The starting design is a nanobody set against a mostly helical, acidic face of its target, a DUF86 domain-containing protein from Actinomycetes.

Target: MSRTEPELLRTALLHLDFIDEYASMDLEQSVVVDAIALRLAGMIDALSGLPAPVLDDLFGEDWSAMRGLRNRIAHGYHLVAPEVLRITVIEELPDVREIIESRLRTS

Starting nanobody: EVQLVESGGGLVQAGGSLGLSCSASGLSKHLRRRGWYRQAPGKQREFVARISYTGRIYYADTVKGRFTISRDNAKNTVYLQMNSLKPEDTAVYYCSSKGILGPEYWGQGTLVTVSS

Structure prediction before any mutation:
Amino acid sequence: MSRTEPELLRTALLHLDFIDEYASMDLEQSVVVDAIALRLAGMIDALSGLPAPVLDDLFGEDWSAMRGLRNRIAHGYHLVAPEVLRITVIEELPDVREIIESRLRTS
Amino acid sequence: EVQLVESGGGLVQAGGSLGLSCSASGLSKHLRRRGWYRQAPGKQREFVARISYTGRIYYADTVKGRFTISRDNAKNTVYLQMNSLKPEDTAVYYCSSKGILGPEYWGQGTLVTVSS
Repeated sequence: MSRTEPELLRTALLHLDFIDEYASMDLEQSVVVDAIALRLAGMIDALSGLPAPVLDDLFGEDWSAMRGLRNRIAHGYHLVAPEVLRITVIEELPDVREIIESRLRTS
Repeated sequence: EVQLVESGGGLVQAGGSLGLSCSASGLSKHLRRRGWYRQAPGKQREFVARISYTGRIYYADTVKGRFTISRDNAKNTVYLQMNSLKPEDTAVYYCSSKGILGPEYWGQGTLVTVSS
């Protein structure tokens, strides 16, 4: 069980590191897409251990959308097209990483 | 209720300039990706410019060097300055606002017409 804010944030970063590695592979292969989706869910699960005020400060009203994404992955993520996943990794996850790293620098 | 409202569209001669703006209401001023897309008649909507959640700026190759995206977080407003306009830039321009890993909201669009 991850208990401290820094431990939870570092666990989320570990998942992001795996996603970066997988993103260099063939995203047309379902095993690569599955691995990325699993790591996204792991990142969100790690973040879910943070207190609600911290999550609100980091992600605001979008936290519930992130939880929804995690739930879809757990129950039937096959609706996520490879192109959508690639865009998410290239365009959004670097910003997620910066948000987490910035919080670590101040905690 | 979420509303995004574009303004500044109109008719302009080739080589001219035009500034678009998009105000948002009902959304947080923090940590939002803001973007501009355009759709010409008979074509799919295409990416034009984006400011990421942490301030990184991206442009489509077809507009790089001519268009500039910026934002004013205090006004919850994003801007697109379009210079050296070409007839190919004629389209309905849509702004967007997206929370991190969350839903994307869109404006109703503003028409830009570039005449030769």

Numbering runs sequentially along each chain, with no antibody scheme. All structures and outcomes here are computed, so however plausible, they remain unmeasured predictions.

In CDR1, the binder's R32 and R33 form salt bridges with the target's E61, D62 and E91. CDR2 gathers around target D95. In CDR3, K98 pairs with target E92, while I100 and L101 rest on hydrophobic helix residues.

## Trial 1

Binder S28 makes a backbone hydrogen bond to target E61, and G102 grazes D62 and A65. How does S28N+G102K rate as a change to binding?

Prediction: Neutral, most likely. K102 hydrogen-bonds to the target's E61 backbone and lies against A65, but N28 only brushes E61. Gains and losses may cancel, and the starting design stays.

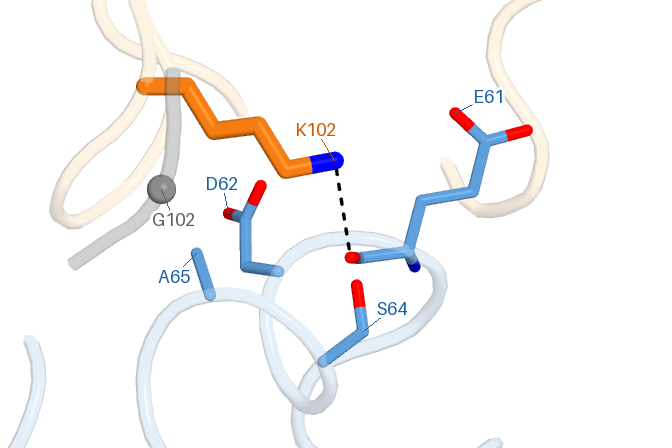
G102K near target E61, D62, S64 and A65, with the old side chain gray, the new one orange and target residues blue. These views use one predicted model apiece and draw its polar contacts as dashes; the text counts only contacts that most of the models share.

## Trial 2

Binder R56 forms a salt bridge with target D95, and P103 skims D62 and A65. Is there any binding penalty from R56Y+P103K?

Prediction: Yes, a penalty. The variant has no reliable placement on the target. Losing a charge pair or proline's stiffness could be responsible.

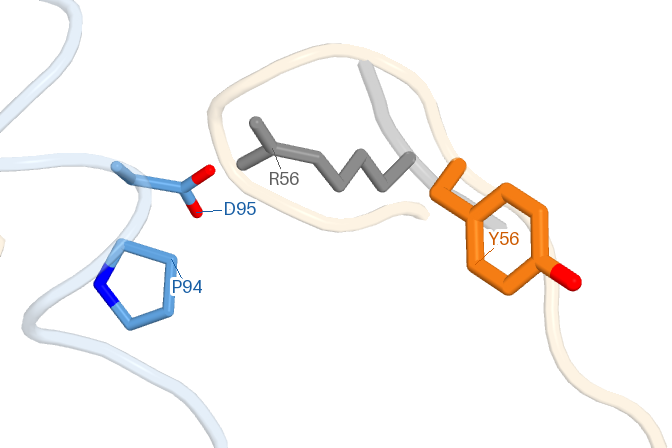
R56Y beside target P94 and D95.

## Trial 3

Binder R50 has no stable contact, while K98 lies against target E92 in a salt bridge. Should we expect R50S+K98I to leave binding intact, or change it?

Prediction: Change it, much for the worse. No convincing complex emerges. Removing two positive charges probably suits this acidic surface poorly.

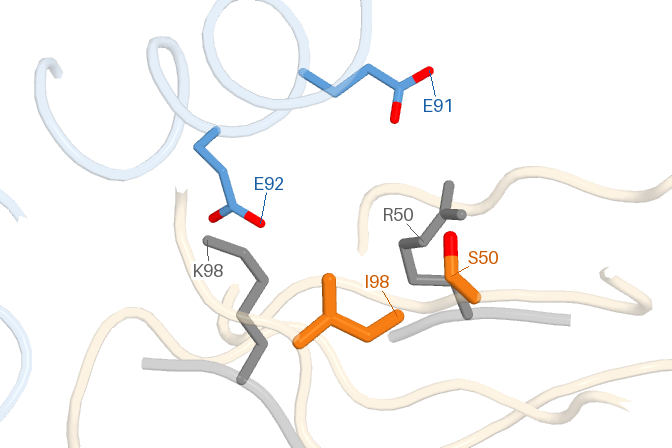
K98I and R50S near target E91 and E92.

## Trial 4

Binder L31 rests on target L58 and I99. I100 touches F59, D95 and V96, and its backbone bonds to D62. Would L31R+I100L be preferred over the best design so far?

Prediction: Yes, it binds better, and both edits are carried forward. R31 hydrogen-bonds to the target backbone at D56, D57 and L58 and leans on F59. L100 keeps much the same seat. Arginine's reach and multiple donors may explain the gain, though neither edit is tested alone.

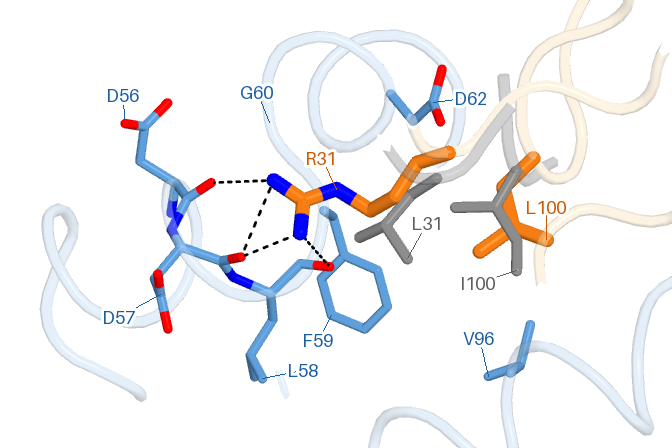
I100L and L31R among target D56, D57, L58, F59, D62 and V96.

## Trial 5

Binder L27 makes no lasting contact, S28 now grazes target E61, and R33 pairs with E92. L101 sits on M66 and L69, its backbone bonded to E92. How does L27K+S28A+R33S+L101M rate?

Prediction: Probably neutral, so nothing is kept. M101 reproduces leucine's contacts, K27 brushes E61, and A28 and S33 hold nothing. The R33 salt bridge appears dispensable here.

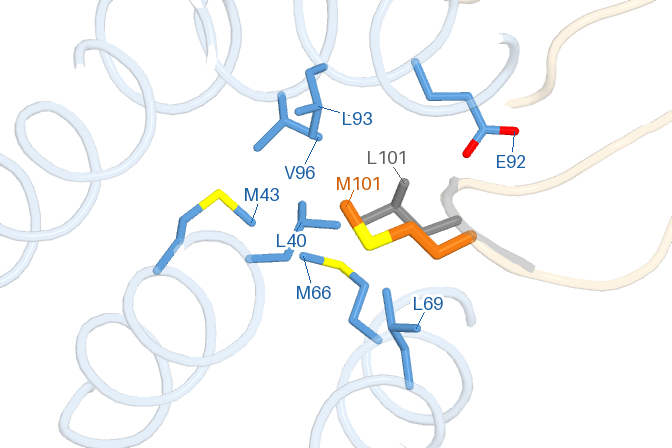
L101M near target M66, L69 and E92.

## Trial 6

Binder R31 bonds to the target backbone at D56 through L58, Y53 lies on D95, K98 pairs with E92, and L101 covers M66 and L69. Does R31L+Y53K+K98Q+L101K cost anything in binding?

Prediction: Yes, a great deal. The binder finds no dependable position. Placing a charge on a hydrophobic patch while removing two polar anchors is a plausible cause.

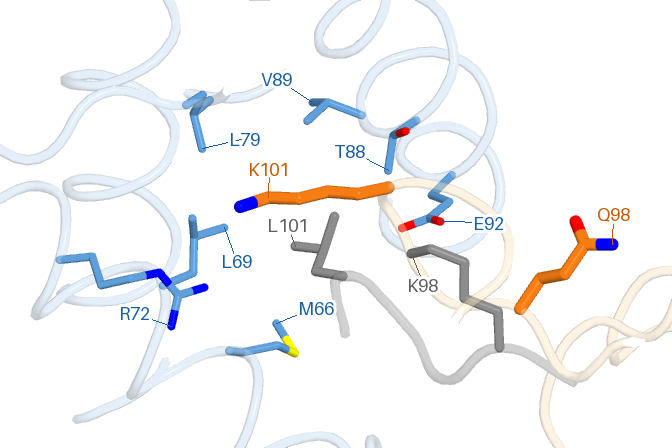
L101K and K98Q laid onto the earlier design's pose, near target M66, L69 and E92.

## Trial 7

Binder R33 still pairs with target E92, and L101 covers M66 and L69. Will R33I+L101A preserve binding or alter it?

Prediction: Alter it, sharply for the worse. The modelled placement is too uncertain to interpret. Giving up a salt bridge and hydrophobic bulk together may be too much for this particular design.

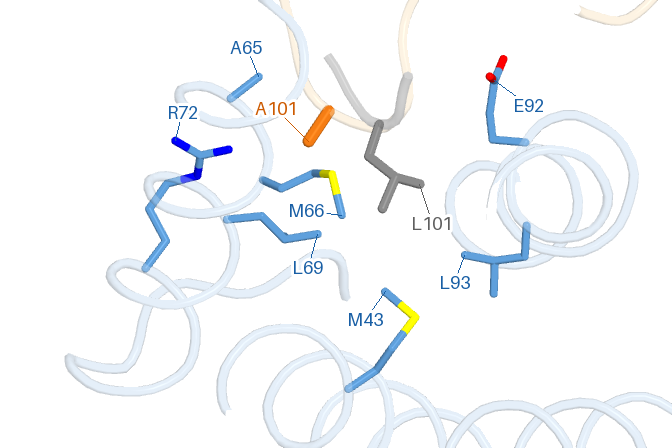
L101A near target A65, M66, L69 and E92.

## Trial 8

Binder Y53 lies on target D95 and holds it through a backbone hydrogen bond, while L101 touches M66 and L69. Would Y53E+L101W engage the target better?

Prediction: No, the best design so far binds better. W101 extends its contacts to target L40, T88 and L93, but E53 brings negative charge close to D62 and D95. Repulsion may outweigh the extra packing.

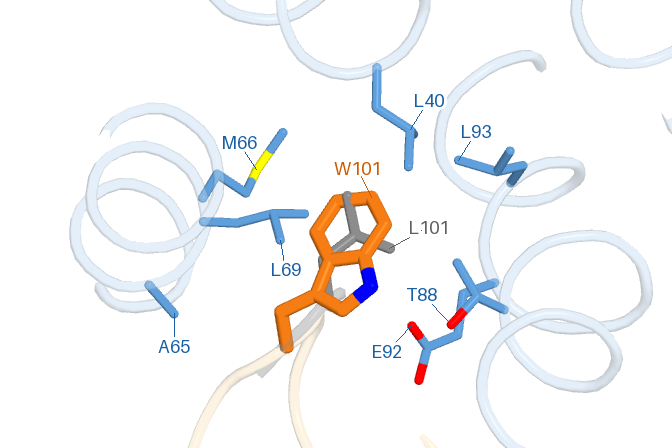
L101W among target L40, M66, L69, T88 and L93.

## Trial 9

Binder S28 grazes target E61, Y53 lies on D95, L100 touches F59, D62 and V96, and L101 covers M66 and L69. How does S28T+Y53I+L100I+L101A rate?

Prediction: Beneficial, most likely, and all four edits are kept. T28 hydrogen-bonds to E61 and rests against it, while I53 retains the hold on D95. The restored I100 adds target M66, and A101 touches A65, M66 and L69. Alanine also appears in trial 7, so its effect seems to depend on the surrounding residues.

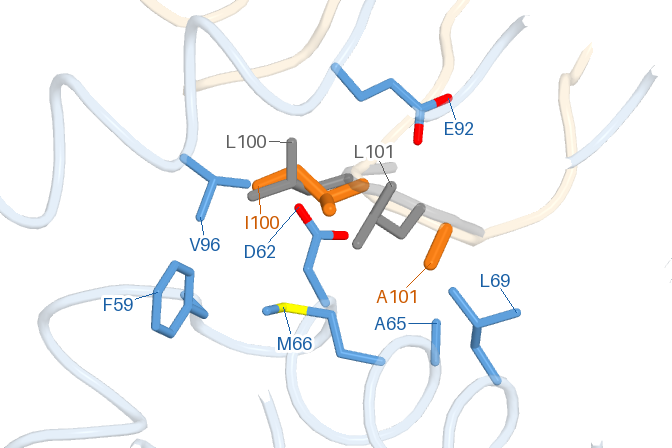
L100I and L101A against target F59, D62, A65, M66, L69 and V96.

## Trial 10

Binder R50 now forms a salt bridge with target E91. T54 hydrogen-bonds to D95 through both backbone and side chain, and nestles against D95 and E98. Is there a binding penalty for R50I+T54S?

Prediction: Yes, a large one. I50 loses touch with the target, and S54 keeps the hydrogen bonds but loses the packing. Both arginine's charge and threonine's methyl group may matter.

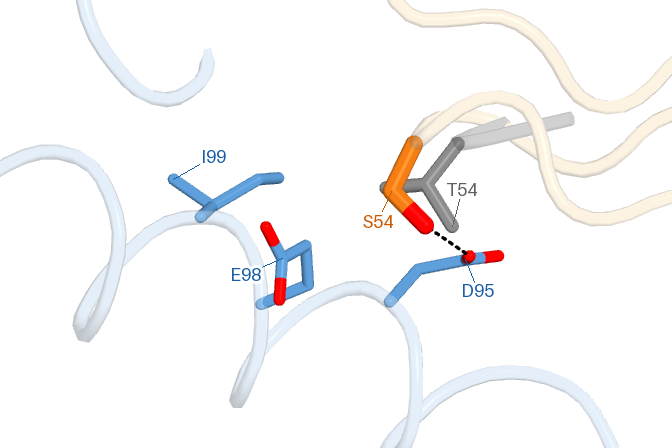
T54S beside target D95, E98 and I99.

## Trial 11

Binder R33 currently pairs with target E91, and R34 has no regular partner. Should R33I+R34M leave binding as it is, or shift it?

Prediction: Shift it, for the better, and both edits are carried forward. I33 settles against E92, while M34 makes no stable contact. Binder K98 gains a salt bridge to E91, though I100 loses F59. Thinning the cluster of positive residues may let K98 serve both glutamates. The pair from trial 7 is now present in an improved design, which shows how much context counts.

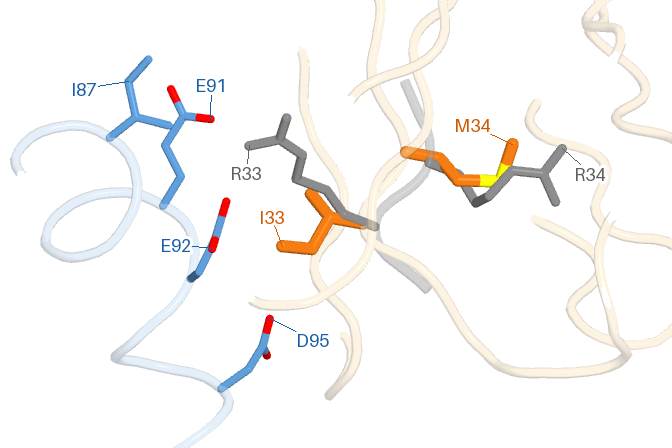
R33I and R34M near target I87, E91, E92 and D95.

## Trial 12

Binder T54 still grips target D95 and touches E98, while Y58 brushes P94. Would T54N+Y58M be the preferred variant?

Prediction: No, the best design so far binds far better. N54 only skims P94 and D95, and M58 grazes E91. Binder S52 loses its bond to D95, and K98 its bridge to E91. Asparagine may fit poorly where threonine sits, unsettling its neighbours.

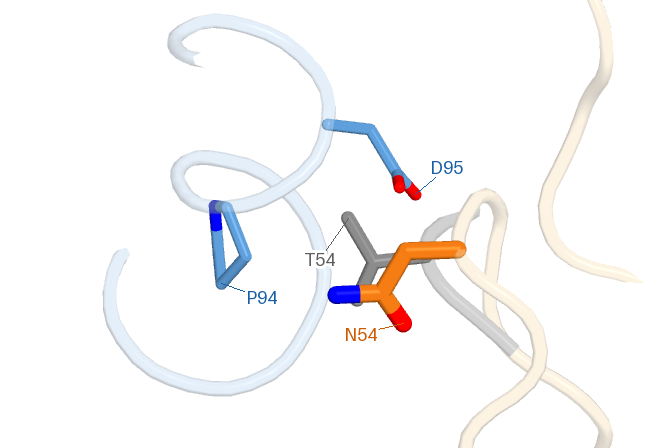
T54N near target P94 and D95, with the old binder laid onto the new pose.

## Trial 13

Binder K29 has no consistent contact, and K98 bridges target E91 and E92. How does K29F+K98R rate for binding?

Prediction: Most likely neutral, so neither edit is kept. F29 finds no steady partner, and R98 maintains both salt bridges while touching I87. Either positive side chain seems adequate here.

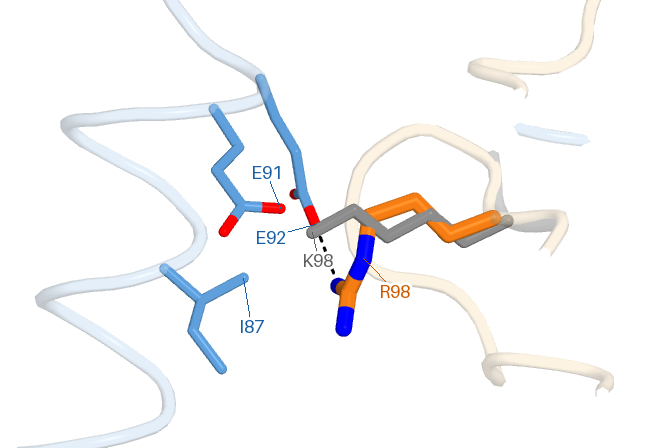
K98R beside target I87, E91 and E92.

## Trial 14

Binder R50 lies against target E91 in a salt bridge, and I53 rests on D95. Does R50E+I53A carry a binding penalty?

Prediction: Yes, a heavy one. No trustworthy arrangement is found. Glutamate at 50 would likely repel E91, and alanine offers less surface to D95.

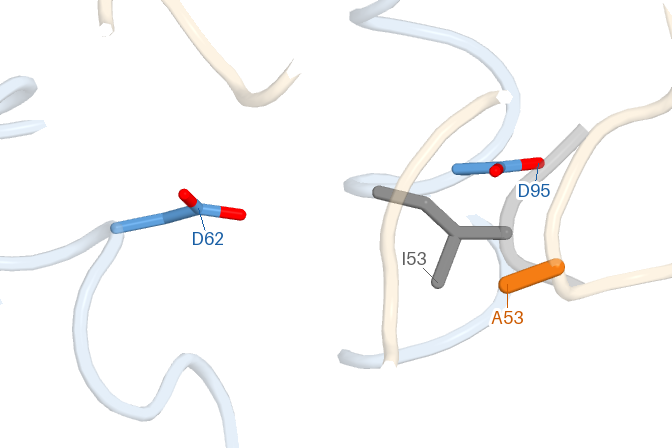
I53A near target D62 and D95.

## Trial 15

Binder I53 rests on target D95, and K98 lies against E91 and E92, pairing with both. Do we expect I53Y+K98R to keep binding intact or change it?

Prediction: Change it, greatly for the worse. Y53 keeps the backbone bond without the packing, and R98 likewise keeps only its salt bridges. Since R98 is tolerated in trial 13, suspicion falls on tyrosine, which may no longer fit the interface as it does at the start.

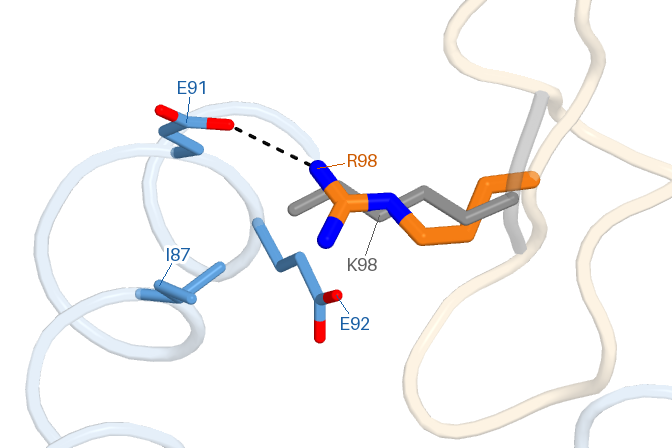
K98R near target I87, E91 and E92.

## Trial 16

Binder I53 and T54 both press on target D95 and hydrogen-bond to it, with T54 also touching E98. Would I53Y+T54S be favored for engaging the target?

Prediction: No, the best design so far is much stronger. Both positions lose their packing, and S54 loses the backbone bond too. The binder's T28 bond to E61 and K98 bridge to E91 also disappear, suggesting that a snug CDR2 steadies the other loops.

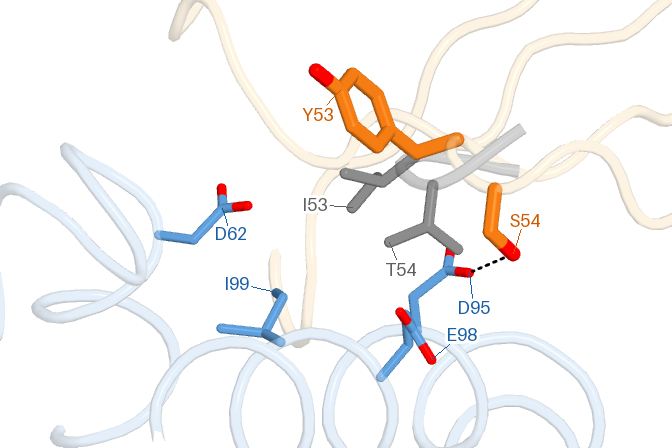
T54S and I53Y near target D62, D95, E98 and I99.

## Trial 17

Binder T28 hydrogen-bonds to target E61, R56 now skims P94 and E98, K98 bridges E91 and E92, and G99 grazes D62 and E92. How does T28Q+R56Q+K98P+G99E rate?

Prediction: Very harmful, most likely. The variant has no credible position on the target. It sheds two positive charges, adds a negative one and constrains CDR3 with proline, any of which could contribute.

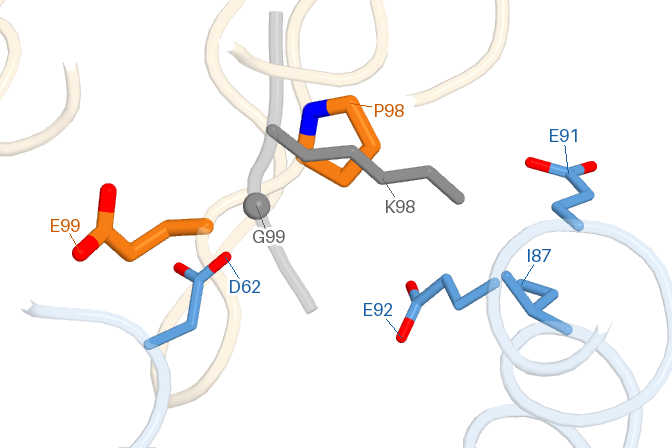
K98P and G99E laid onto the earlier design's pose, near target D62, E91 and E92.

## What this target wants

The best design overall comes from trial 11 and differs from the start by S28T+L31R+R33I+R34M+Y53I+L101A. It is predicted to bind far better, with moderate confidence in the modelled interface.

Final nanobody: EVQLVESGGGLVQAGGSLGLSCSASGLTKHRRIMGWYRQAPGKQREFVARISITGRIYYADTVKGRFTISRDNAKNTVYLQMNSLKPEDTAVYYCSSKGIAGPEYWGQGTLVTVSS

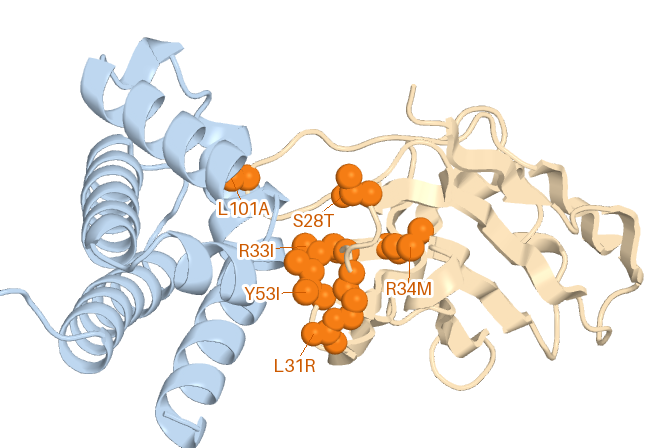
The whole final complex, with the target pale blue, the binder pale orange and side chains that differ from the start as orange spheres.

The predictions favor well-placed positive charge: binder R50 facing target E91, and lysine, or sometimes arginine, at 98 facing E91 and E92. More charge is not always better, since the design improves when R33 and R34 become hydrophobic.

Around target D95, they favor binder S52, I53 and T54, which combine hydrogen bonds with close, branched packing. Binder T28 suits target E61. R31 arrives with a gain, but its contacts come and go.

The target's hydrophobic patch of A65, M66, L69 and V96 suits nonpolar residues at binder 100 and 101, here isoleucine and alanine, whose backbones bond to D62 and E92.

The predictions argue against acidic residues at binder 50, 53 or 99, removing the charge at 50 or 98, lysine at 101, replacing T54, and returning tyrosine to 53 in the final design. Every trial combines edits, so each of these preferences is an inference that may depend on its neighbours.